Side-chain substitutions in an antibody Fv against a Pseudomonas thioredoxin domain-containing protein

The target was a thioredoxin domain-containing protein from Pseudomonas, possibly a single domain of it.

Target sequence: MSVITIDDETFTVEVHQSKIPVVLAFISDNKASGRMKDVLDELAQDLGGKVKVAQKKFEATGMLEKNYDVQSAPTTLLIQTETVVGQYSSDWFKNKIESSLNL

Starting Fv, with each chain numbered sequentially: VH: EVQLVESGAEVKKPGASVKVSCKASGYTFTNHFIHWVRQAPGQRLEWMGWILPYNGDTKYSQKFQDRVTITRDTSASTAYMELSSLRSEDTAIYYCARGLPPNVISLNGRSLANFHYWGQGTLVTVSS VL: QSALTQPASVSGSPGQSITISCTGTSSDVGNLDYVSWFQQHPGKAPKLMLYDVSRRPSGVSSRFSGSKSGNTASLTISGLQAEDEADYYCSSEASDNGRVFGGGTKLTVL

The predicted pose of the binder on its target:
């Protein structure tokens, strides 16, 4: 599986209506965002089909940024709709990201 | 722009009830908790409770749970706080504030900005 | 139940730096990893100045910074200006998505 790119117009179909948990990263051109993209690629490869991995270009005035109150890039969220139960704990995802970013 | 606009000031007598509205715009109303916080003159901010507009779930602080009812109208993107059996010490400014999404966790060691947007406040005066 | 303690007041002169502390006093209040700071001018709604200990929302001056050590969070305002005169509240999240506020600190700019 590969990382998908979304925007304000595709969010509802790709994230809100997702039947599996979504890992969504808000990304810019900075170096930390580049490292996060590498982590997202690993997650998509390792967990394809069990989670959806997505990215969005960070826009301070964007609707998604306002809906999730995202103030900076990179910001990476685990989104679970009430109709979807993830198989992995949030601690597992945090540890995976921290390990991949050498934190 | 995200905005929370509250209803106008109210003057009430002891024993009455008041219902304050909070109309949200600029975001998806059902995706965030809405909190109610009050502040009596010269006093600290005091959390009263929250509602999740998606399903109507509520949680109230123990201090207010016998007198407060928080509701919403999703078609009007509006939350309401009703406080009953008013006393003079209930004279305060009542704020609504946008909380976090209930189904979202930050994964890179950063929390989301909680309570970033507030209503302008509604003065409720309780006097005989 | 409040578990966050702030000094009642602090003061400073224009151009100085000042620090306002926020100390957790109960294990039932979440630790301060997610502390927020609010500025409130008279008659106005609180304004979010910092969240997640040290992060500034868009539009907040870099003169406002935050830190945490143990059970104490700190808000530092550098280059103090007259408009910084206000009440300042720290806040933490409770496990039930509720909110706990500190007692507030009145900042006077002399």
């Amino acid at each position: 599986m590969s990382v998908i790119t979304i925007d304000d117009e595709t969010f509802t179909v790709e994230v809100h209506q997702s039947k599996i948990p979504v890992v969504l990263a808000f990304i810019s051109d900075n170096k930390a965002s580049g490292r996060m993209k590498d982590v997202l690629d690993e997650l998509a490869q390792d967990l394809g089909g069990k989670v959806k991995v997505a990215q969005k270009k960070f826009e301070a005035t964007g609707m998604l940024e306002k809906n999730y109150d995202v103030q900076s890039a990179p910001t990476t969220l685990l989104i679970q709709t009430e109709t979807v139960v993830g198989q992995y704990s949030s601690d597992w995802f945090k540890n995976k990201i921290e390990s991949s970013l050498n934190l | 722009e995200v905005q929370l606009v509250e209803s106008g000031a109210e003057v009430k007598k002891p024993g009455a009830s008041v219902k304050v509205s909070c109309k949200a715009s600029g975001y998806t109303f059902t995706n965030h908790f809405i909190h109610w916080v009050r502040q009596a003159p010269g006093q600290r901010l005091e959390w009263m409770g929250w509602i999740l507009p998606y399903n109507g779930d509520t949680k109230y602080s123990q201090k207010f749970q016998d007198r407060v009812t928080i509701t919403r109208d999703t078609s009007a993107s509006t939350a309401y706080m009703e406080l009953s059996s008013l006393r003079s010490e209930d004279t305060a400014i009542y704020y609504c504030a946008r909380g976090l999404p209930p189904n979202v966790i930050s994964l890179n060691g950063r929390s989301l900005a909680n309570f970033h947007y507030w209503g302008q406040g509604t003065l409720v005066t309780v006097s005989s | 139940q409040s578990a966050l303690t702030q000094p009642a007041s602090v003061s400073g002169s224009p151009g100085q730096s000042i620090t306002i502390s926020c100390t957790g006093t109960s294990s039932d209040v979440g630790n301060l990893d997610y502390v927020s700071w609010f500025q409130q001018h008279p008659g106005k709604a609180p304004k979010l100045m910092l969240y997640d200990v040290s992060r500034r929302p868009s539009g907040v001056s870099s003169r406002f910074s935050g830190s945490k050590s143990g059970n104490t969070a700190s808000l530092t305002i550098s280059g103090l200006q007259a408009e910084d005169e206000a009440d300042y509240y720290c806040s933490s999240e409770a496990s039930d998505n509720g909110r706990v506020f500190g007692g507030g600190t009145k900042l006077t700019v002399l």

All structures and effects on binding described here were predicted by computer, and none was measured.

Design 1. Light-chain Ser58Asn replaced a CDR-L2 residue whose backbone hydrogen-bonded to target Gln71. Predicted binding was essentially the same as for the starting Fv, which remained the template, the best design so far and the basis for the next. Asn58 kept the bond and added one from its side chain to the target Gln71 backbone, while heavy-chain Leu112 lost its contact with target Leu77. The gain and loss may have offset each other.

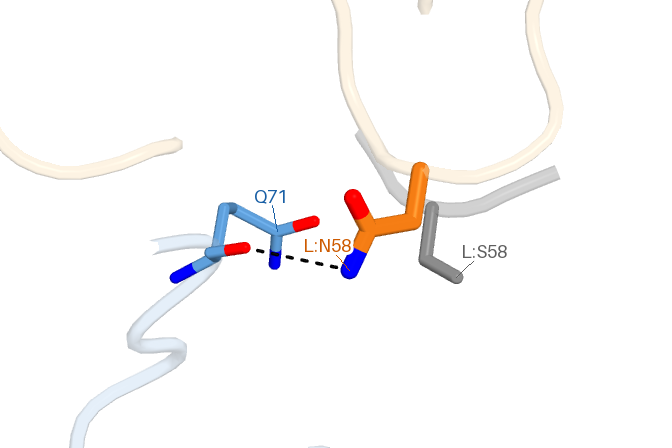
Light-chain Ser58Asn beside target Gln71, with the old side chain in gray, the new one in orange and target residues in blue. Only one of the repeated predictions is pictured each time, with dashes for its possible hydrogen bonds; the discussion ignores those that don't recur across predictions.

Design 2. Heavy-chain Tyr54His altered a CDR-H2 residue that had no consistent contact with the target. The substitution was predicted to be neutral and was not kept. His54 also made no lasting contact, so exchanging one aromatic ring for another probably left the interface undisturbed.

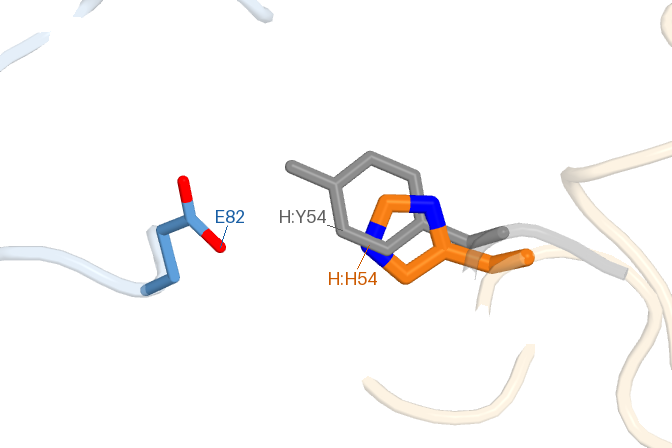
Heavy-chain Tyr54His, shown with target Glu82.

Design 3. Heavy-chain Arg98Val removed an arginine at the base of CDR-H3 that hydrogen-bonded to the backbone of target Lys66. The design ranked lower, and the template stayed in place. No reliable model of the complex was obtained. Valine is short and has no side-chain donor, so it presumably could not replace the long polar reach of arginine to this target helix.

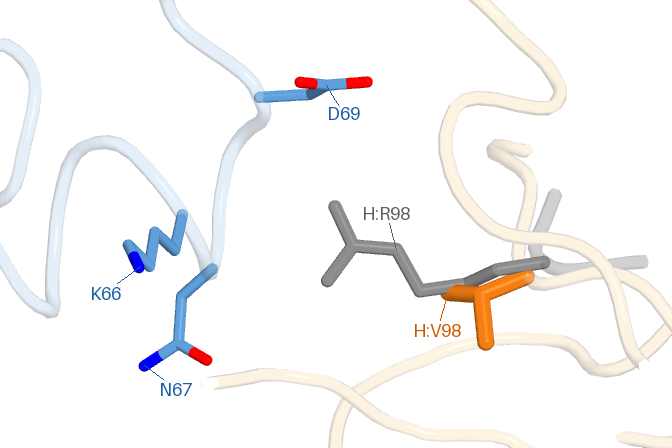
Heavy-chain Arg98Val laid onto the template's pose, with target Lys66, Asn67 and Asp69.

Design 4. Heavy-chain Pro101Leu changed a CDR-H3 residue that rested against target Tyr68. The ranking hardly moved, and proline was retained. Leu101 lay against the same tyrosine, suggesting that either nonpolar side chain could supply this contact and that the rigidity of proline was not essential.

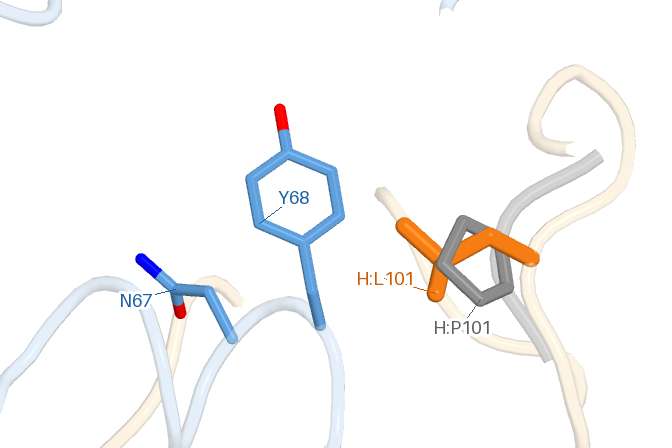
Heavy-chain Pro101Leu next to target Asn67 and Tyr68.

Design 5. Heavy-chain Tyr117Thr replaced an aromatic residue at the end of CDR-H3 that only grazed target Asp69. Predicted binding was about as strong as before, and the template was unchanged. Thr117 had no persistent contact with the target, so the marginal contact of the tyrosine had apparently contributed little.

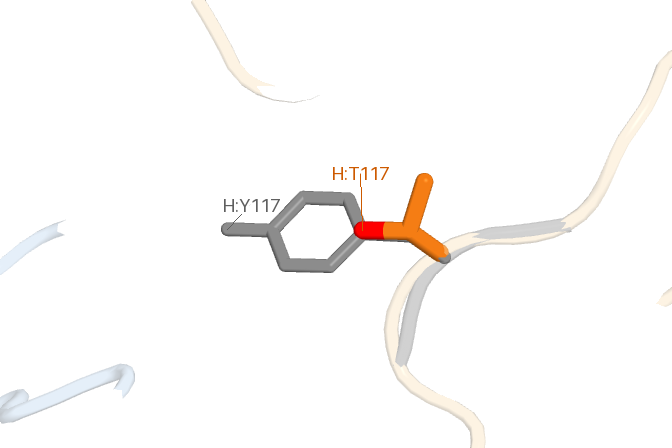
Heavy-chain Tyr117Thr, with the template laid onto the new pose and no target residue near enough to draw.

Design 6. Heavy-chain Ser106Val affected a CDR-H3 residue in light contact with target Thr76, Leu77 and Lys94. This design ranked higher and became the template. Val106 brushed the same residues, so the contacts did not explain the gain. Its neighbors, heavy-chain Ile105 and Leu107, formed backbone hydrogen bonds with a target β-strand, and a β-branched valine between them may have favored the extended conformation needed for that pairing.

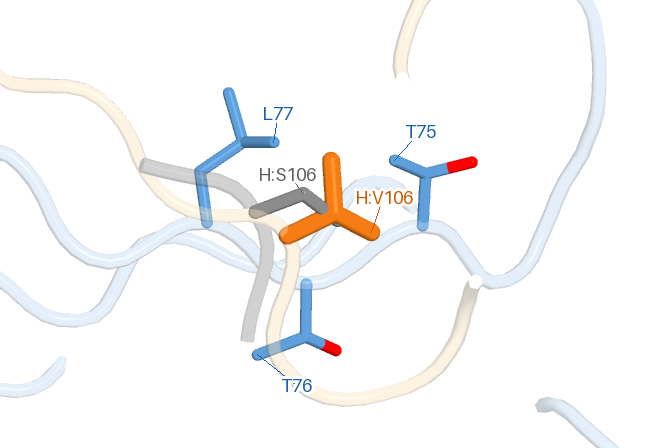
Heavy-chain Ser106Val alongside target Thr75, Thr76 and Leu77.

Design 7. Heavy-chain Ile105Leu exchanged a CDR-H3 residue for its isomer. The isoleucine paired backbone to backbone with target Leu78 and lay against target Ser90. Predicted binding was much weaker, and the substitution was discarded. The complex could not be modelled with confidence. Because size and hydrophobicity were nearly unchanged, shape was the likely cause: leucine branches farther from the backbone and favors a strand conformation less than isoleucine does.

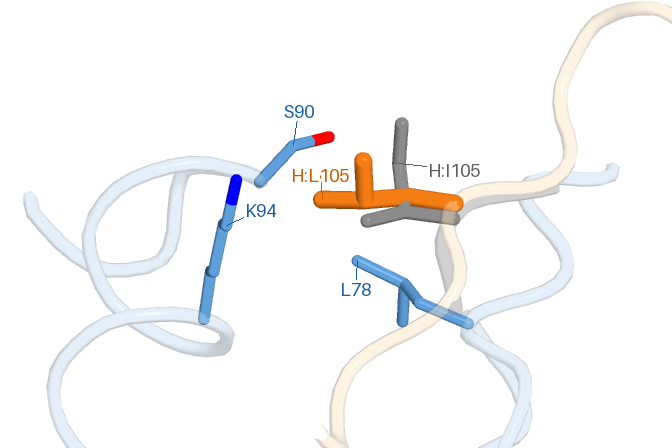
Heavy-chain Ile105Leu among target Leu78, Ser90 and Lys94.

Design 8. Heavy-chain Arg98Asn put a neutral amide in place of the arginine, which in the current template formed a salt bridge with target Asp69 as well as its bond to the target Lys66 backbone. The substitution was predicted to be strongly deleterious and was not adopted. The Fv had no well-defined position on the target. Asparagine can donate hydrogen bonds, but it probably lacked the length and positive charge needed here.

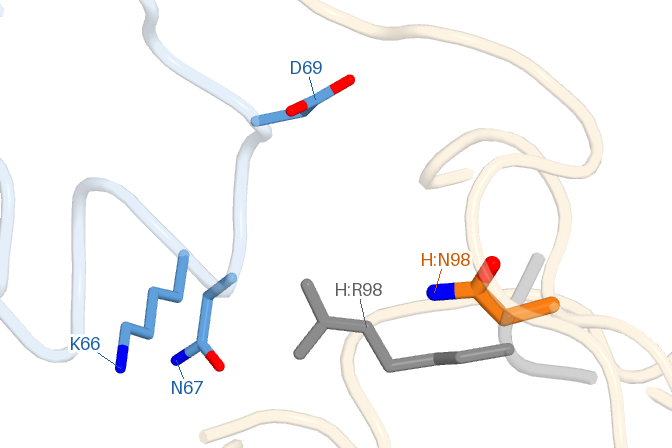
Heavy-chain Arg98Asn, shown with target Lys66, Asn67 and Asp69.

Design 9. Heavy-chain Arg98Ser placed a small hydroxyl side chain at the same position facing target Lys66 and Asp69. The design ranked far below the template, which was retained. Again, no dependable pose emerged. Valine, asparagine and serine differ in polarity but are all short and uncharged, which pointed to a need for the reach or charge of arginine. A role in supporting the base of CDR-H3 was also possible.

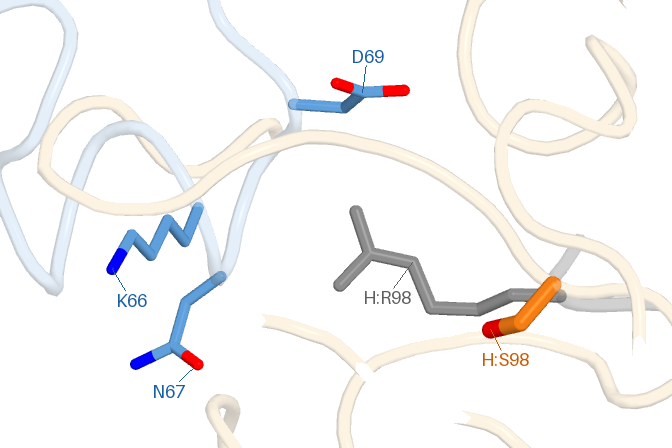
Heavy-chain Arg98Ser laid onto the template's pose, near target Lys66, Asn67 and Asp69.

Design 10. Heavy-chain Leu107Arg replaced a CDR-H3 residue that nestled among target Val23, Thr76, Leu77, Leu78, Lys94 and Ile97 and paired with the target Thr76 backbone. Predicted binding became far weaker, so leucine stayed. The model gave no trustworthy arrangement of the complex. This site between strand and helix is largely hydrophobic, and burying a charged group there would probably cost more in lost hydration than it could recover.

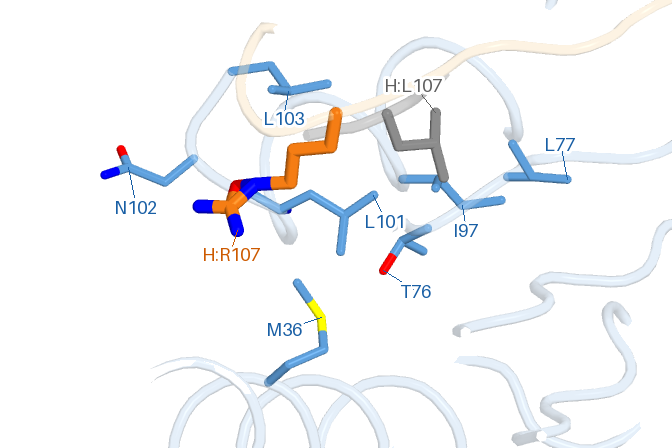
Heavy-chain Leu107Arg with target residues including Met36, Thr76, Leu77, Ile97 and Leu101.

Design 11. Heavy-chain Asn108Ile changed a CDR-H3 residue that touched target Met36 and Thr75 and hydrogen-bonded to the backbones of target Pro74 and Thr76. Predicted binding was much stronger, and this design became the template. Ile108 packed against target Met36, Thr76, Ile97 and Leu101 and paired through its own backbone with target Thr76. Elsewhere, heavy-chain Asn31 gained contact with target Asn67 and a hydrogen bond to target Tyr68, and heavy-chain Asn103 gained a backbone bond with target Thr81. Heavy-chain Arg98 lost its bond to target Lys66, and heavy-chain His116 its contacts with target Asp69. The likely source of the gain was that isoleucine covered hydrophobic surface poorly matched by an amide, while still allowing strand pairing.

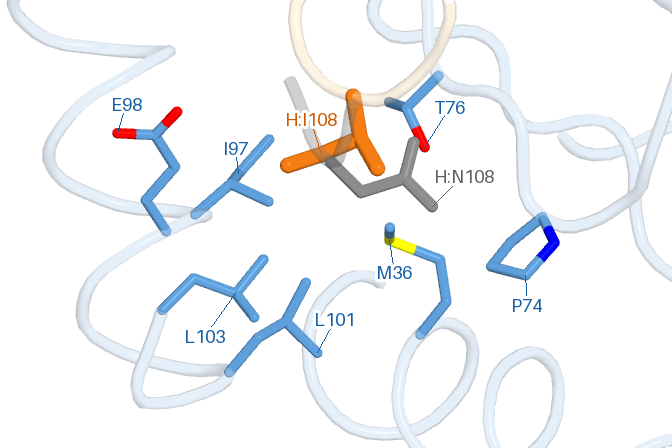
Heavy-chain Asn108Ile with target residues including Met36, Pro74, Thr76, Ile97 and Leu101.

Design 12. Heavy-chain Tyr27Phe removed the hydroxyl from a CDR-H1 residue that lay at the margin of target Met63 and Asn67. The design ranked level with the template and was not carried forward. Phe27 made the same faint contacts, and heavy-chain Arg98 regained its bond to the target Lys66 backbone. The hydroxyl appeared dispensable, and the restored bond brought no evident benefit.

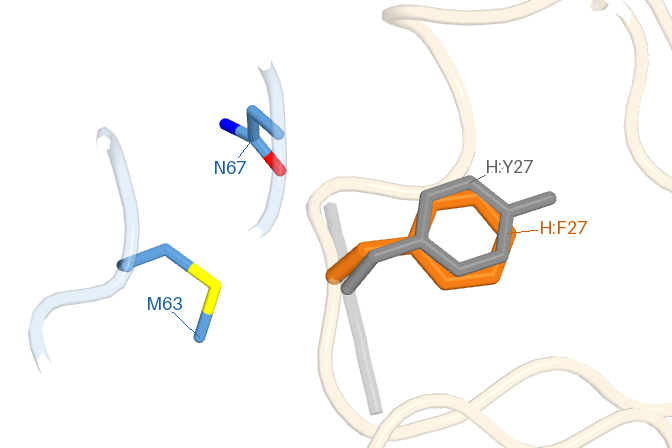
Heavy-chain Tyr27Phe beside target Met63 and Asn67.

Design 13. Heavy-chain Leu107Asn introduced a polar side chain of roughly similar shape. In this template, the leucine contacted target Thr76, Leu77, Leu78, Phe93 and Lys94, and its backbone hydrogen-bonded to target Thr76 and Lys94. The substitution was predicted to be highly deleterious and was dropped. No convincing pose was found. Since a compact neutral amide fared poorly, as had the long charged arginine, the loss of hydrophobic packing was the simplest explanation for both.

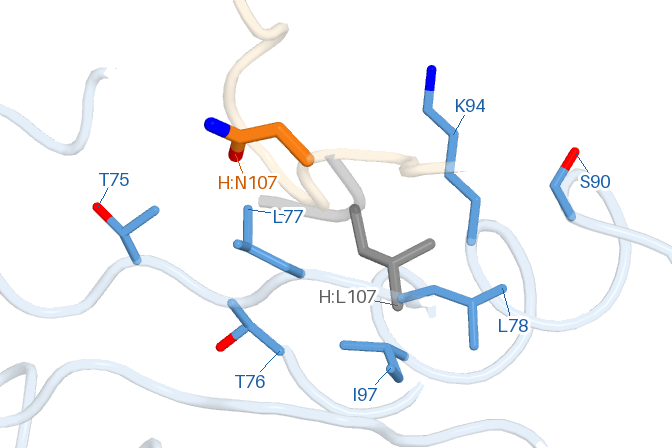
Heavy-chain Leu107Asn with target residues including Thr76, Leu77, Leu78, Lys94 and Ile97.

Design 14. Heavy-chain Ile105Pro replaced the isoleucine that paired with the target Leu78 backbone and now touched both Thr81 and Ser90 of the target. The design ranked much lower, leaving the template as it was. The placement of the Fv was uncertain. Proline has no backbone NH and fits poorly in a β-strand. Together with the leucine result, this suggested that the position needed both a strand-compatible backbone and the particular shape of isoleucine.

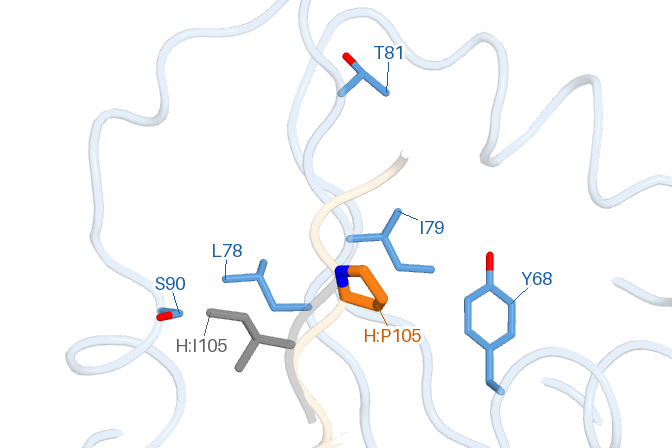
Heavy-chain Ile105Pro among target Tyr68, Leu78, Ile79, Thr81 and Ser90.

Design 15. Heavy-chain Thr28Ser removed a methyl group from a CDR-H1 residue that hydrogen-bonded to target Asn67 through both backbone and side chain. Predicted binding was weaker, and threonine was kept. Ser28 preserved only the backbone bond. Although serine also has a hydroxyl, it rotates more freely, and the methyl of threonine may have held that group toward target Asn67.

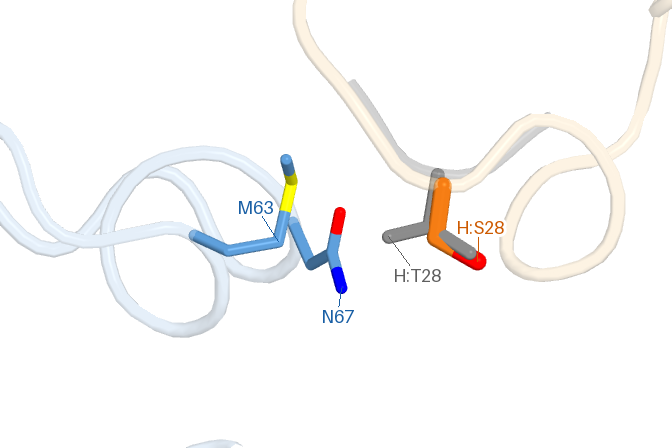
Heavy-chain Thr28Ser next to target Met63 and Asn67.

Design 16. Heavy-chain His32Asn altered a CDR-H1 residue that hydrogen-bonded to the backbone of target Asn67. The substitution was predicted to be beneficial and was taken into the template. Asn32 made the same bond. Heavy-chain Val2 and Tyr27 came to rest against target Lys66, and heavy-chain Arg98 again bonded to its backbone. Heavy-chain Asn31 lost its bond to target Tyr68, heavy-chain Leu107 its bond to target Lys94, and heavy-chain Ile108 its packing against target Thr76. The smaller amide may have let the Fv settle closer to the helix bearing target Lys66, although the mixed changes left the cause uncertain.

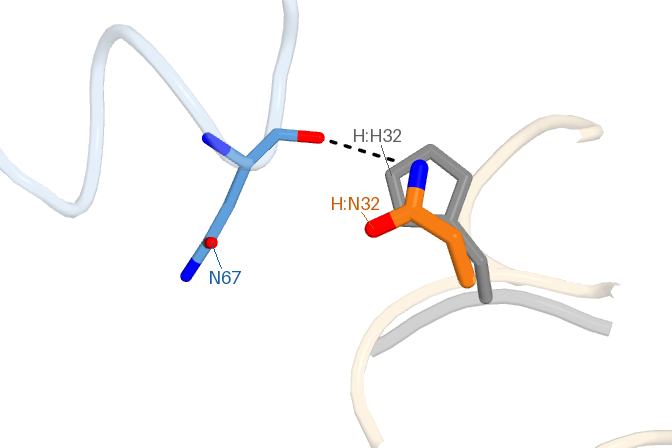
Heavy-chain His32Asn, shown with target Asn67.

Design 17. Heavy-chain Gly109Asp added a charged side chain to a CDR-H3 residue that only skirted target Pro74 and Thr75. Predicted binding was far weaker than for the template, and glycine was retained. Asp109 made no stable target contact. The adjacent heavy-chain Ile108 lost its backbone pairing with target Thr76 and its contact with target Leu101, and heavy-chain Tyr27 no longer packed against target Lys66. Glycine may have permitted a turn that aspartate could not easily adopt, so the damage was probably transmitted through the shape of the loop.

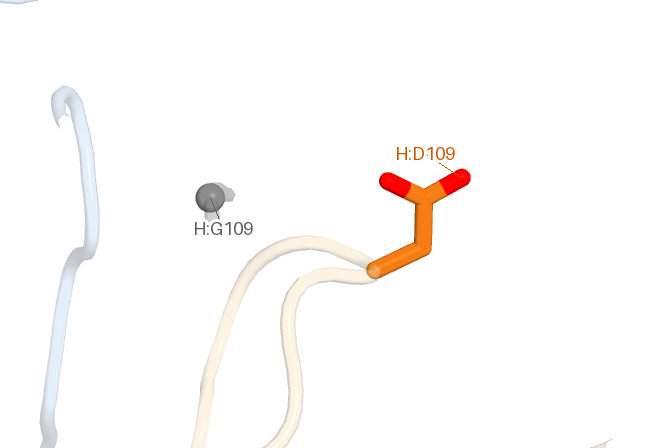
Heavy-chain Gly109Asp, with the template laid onto the new pose and no target residue close enough to show.

The best design overall was design 16, which carried heavy-chain His32Asn, Ser106Val and Asn108Ile. It ranked far higher than the starting Fv, and its interface was modelled with confidence.

Final sequence: VH: EVQLVESGAEVKKPGASVKVSCKASGYTFTNNFIHWVRQAPGQRLEWMGWILPYNGDTKYSQKFQDRVTITRDTSASTAYMELSSLRSEDTAIYYCARGLPPNVIVLIGRSLANFHYWGQGTLVTVSS VL: QSALTQPASVSGSPGQSITISCTGTSSDVGNLDYVSWFQQHPGKAPKLMLYDVSRRPSGVSSRFSGSKSGNTASLTISGLQAEDEADYYCSSEASDNGRVFGGGTKLTVL

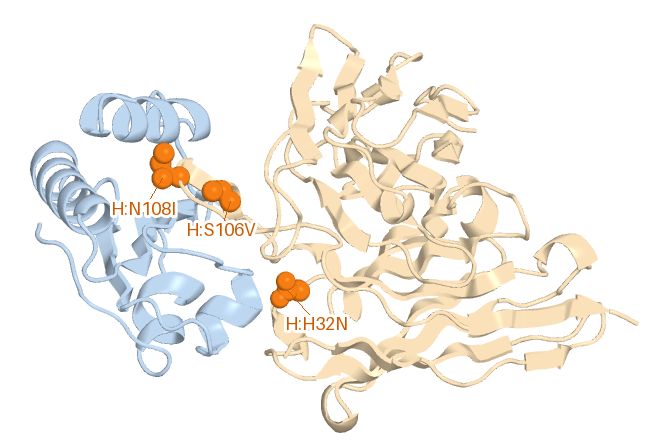
The whole final complex, with the target in pale blue, the Fv in pale orange and the side chains that differ from the start as orange spheres.

Against this target, the predictions favored a CDR-H3 that paired with the strand at target Thr76 to Leu78 and covered the hydrophobic surface beside it. That meant isoleucine at heavy-chain 105, valine at 106, leucine at 107 against target Val23, Leu78, Phe93 and Ile97, and isoleucine at 108 against target Met36, Ile97 and Leu101. Glycine was preferred to aspartate at heavy-chain 109, probably for its flexibility. Heavy-chain Asn103, Val104 and Leu112 also formed part of this interface but were not varied.

At the polar patch around target Lys66, Asn67 and Asp69, the predictions favored well-placed hydrogen-bonding side chains: threonine at heavy-chain 28, asparagine at 32 and the long, positive arginine at 98. The single substitutions tried at heavy-chain 27, 54, 101 and 117 and light-chain 58 made little difference. The changes to avoid, by these predictions, were polar or charged residues at heavy-chain 107, leucine or proline at 105, short uncharged residues at 98, aspartate at 109 and serine at 28.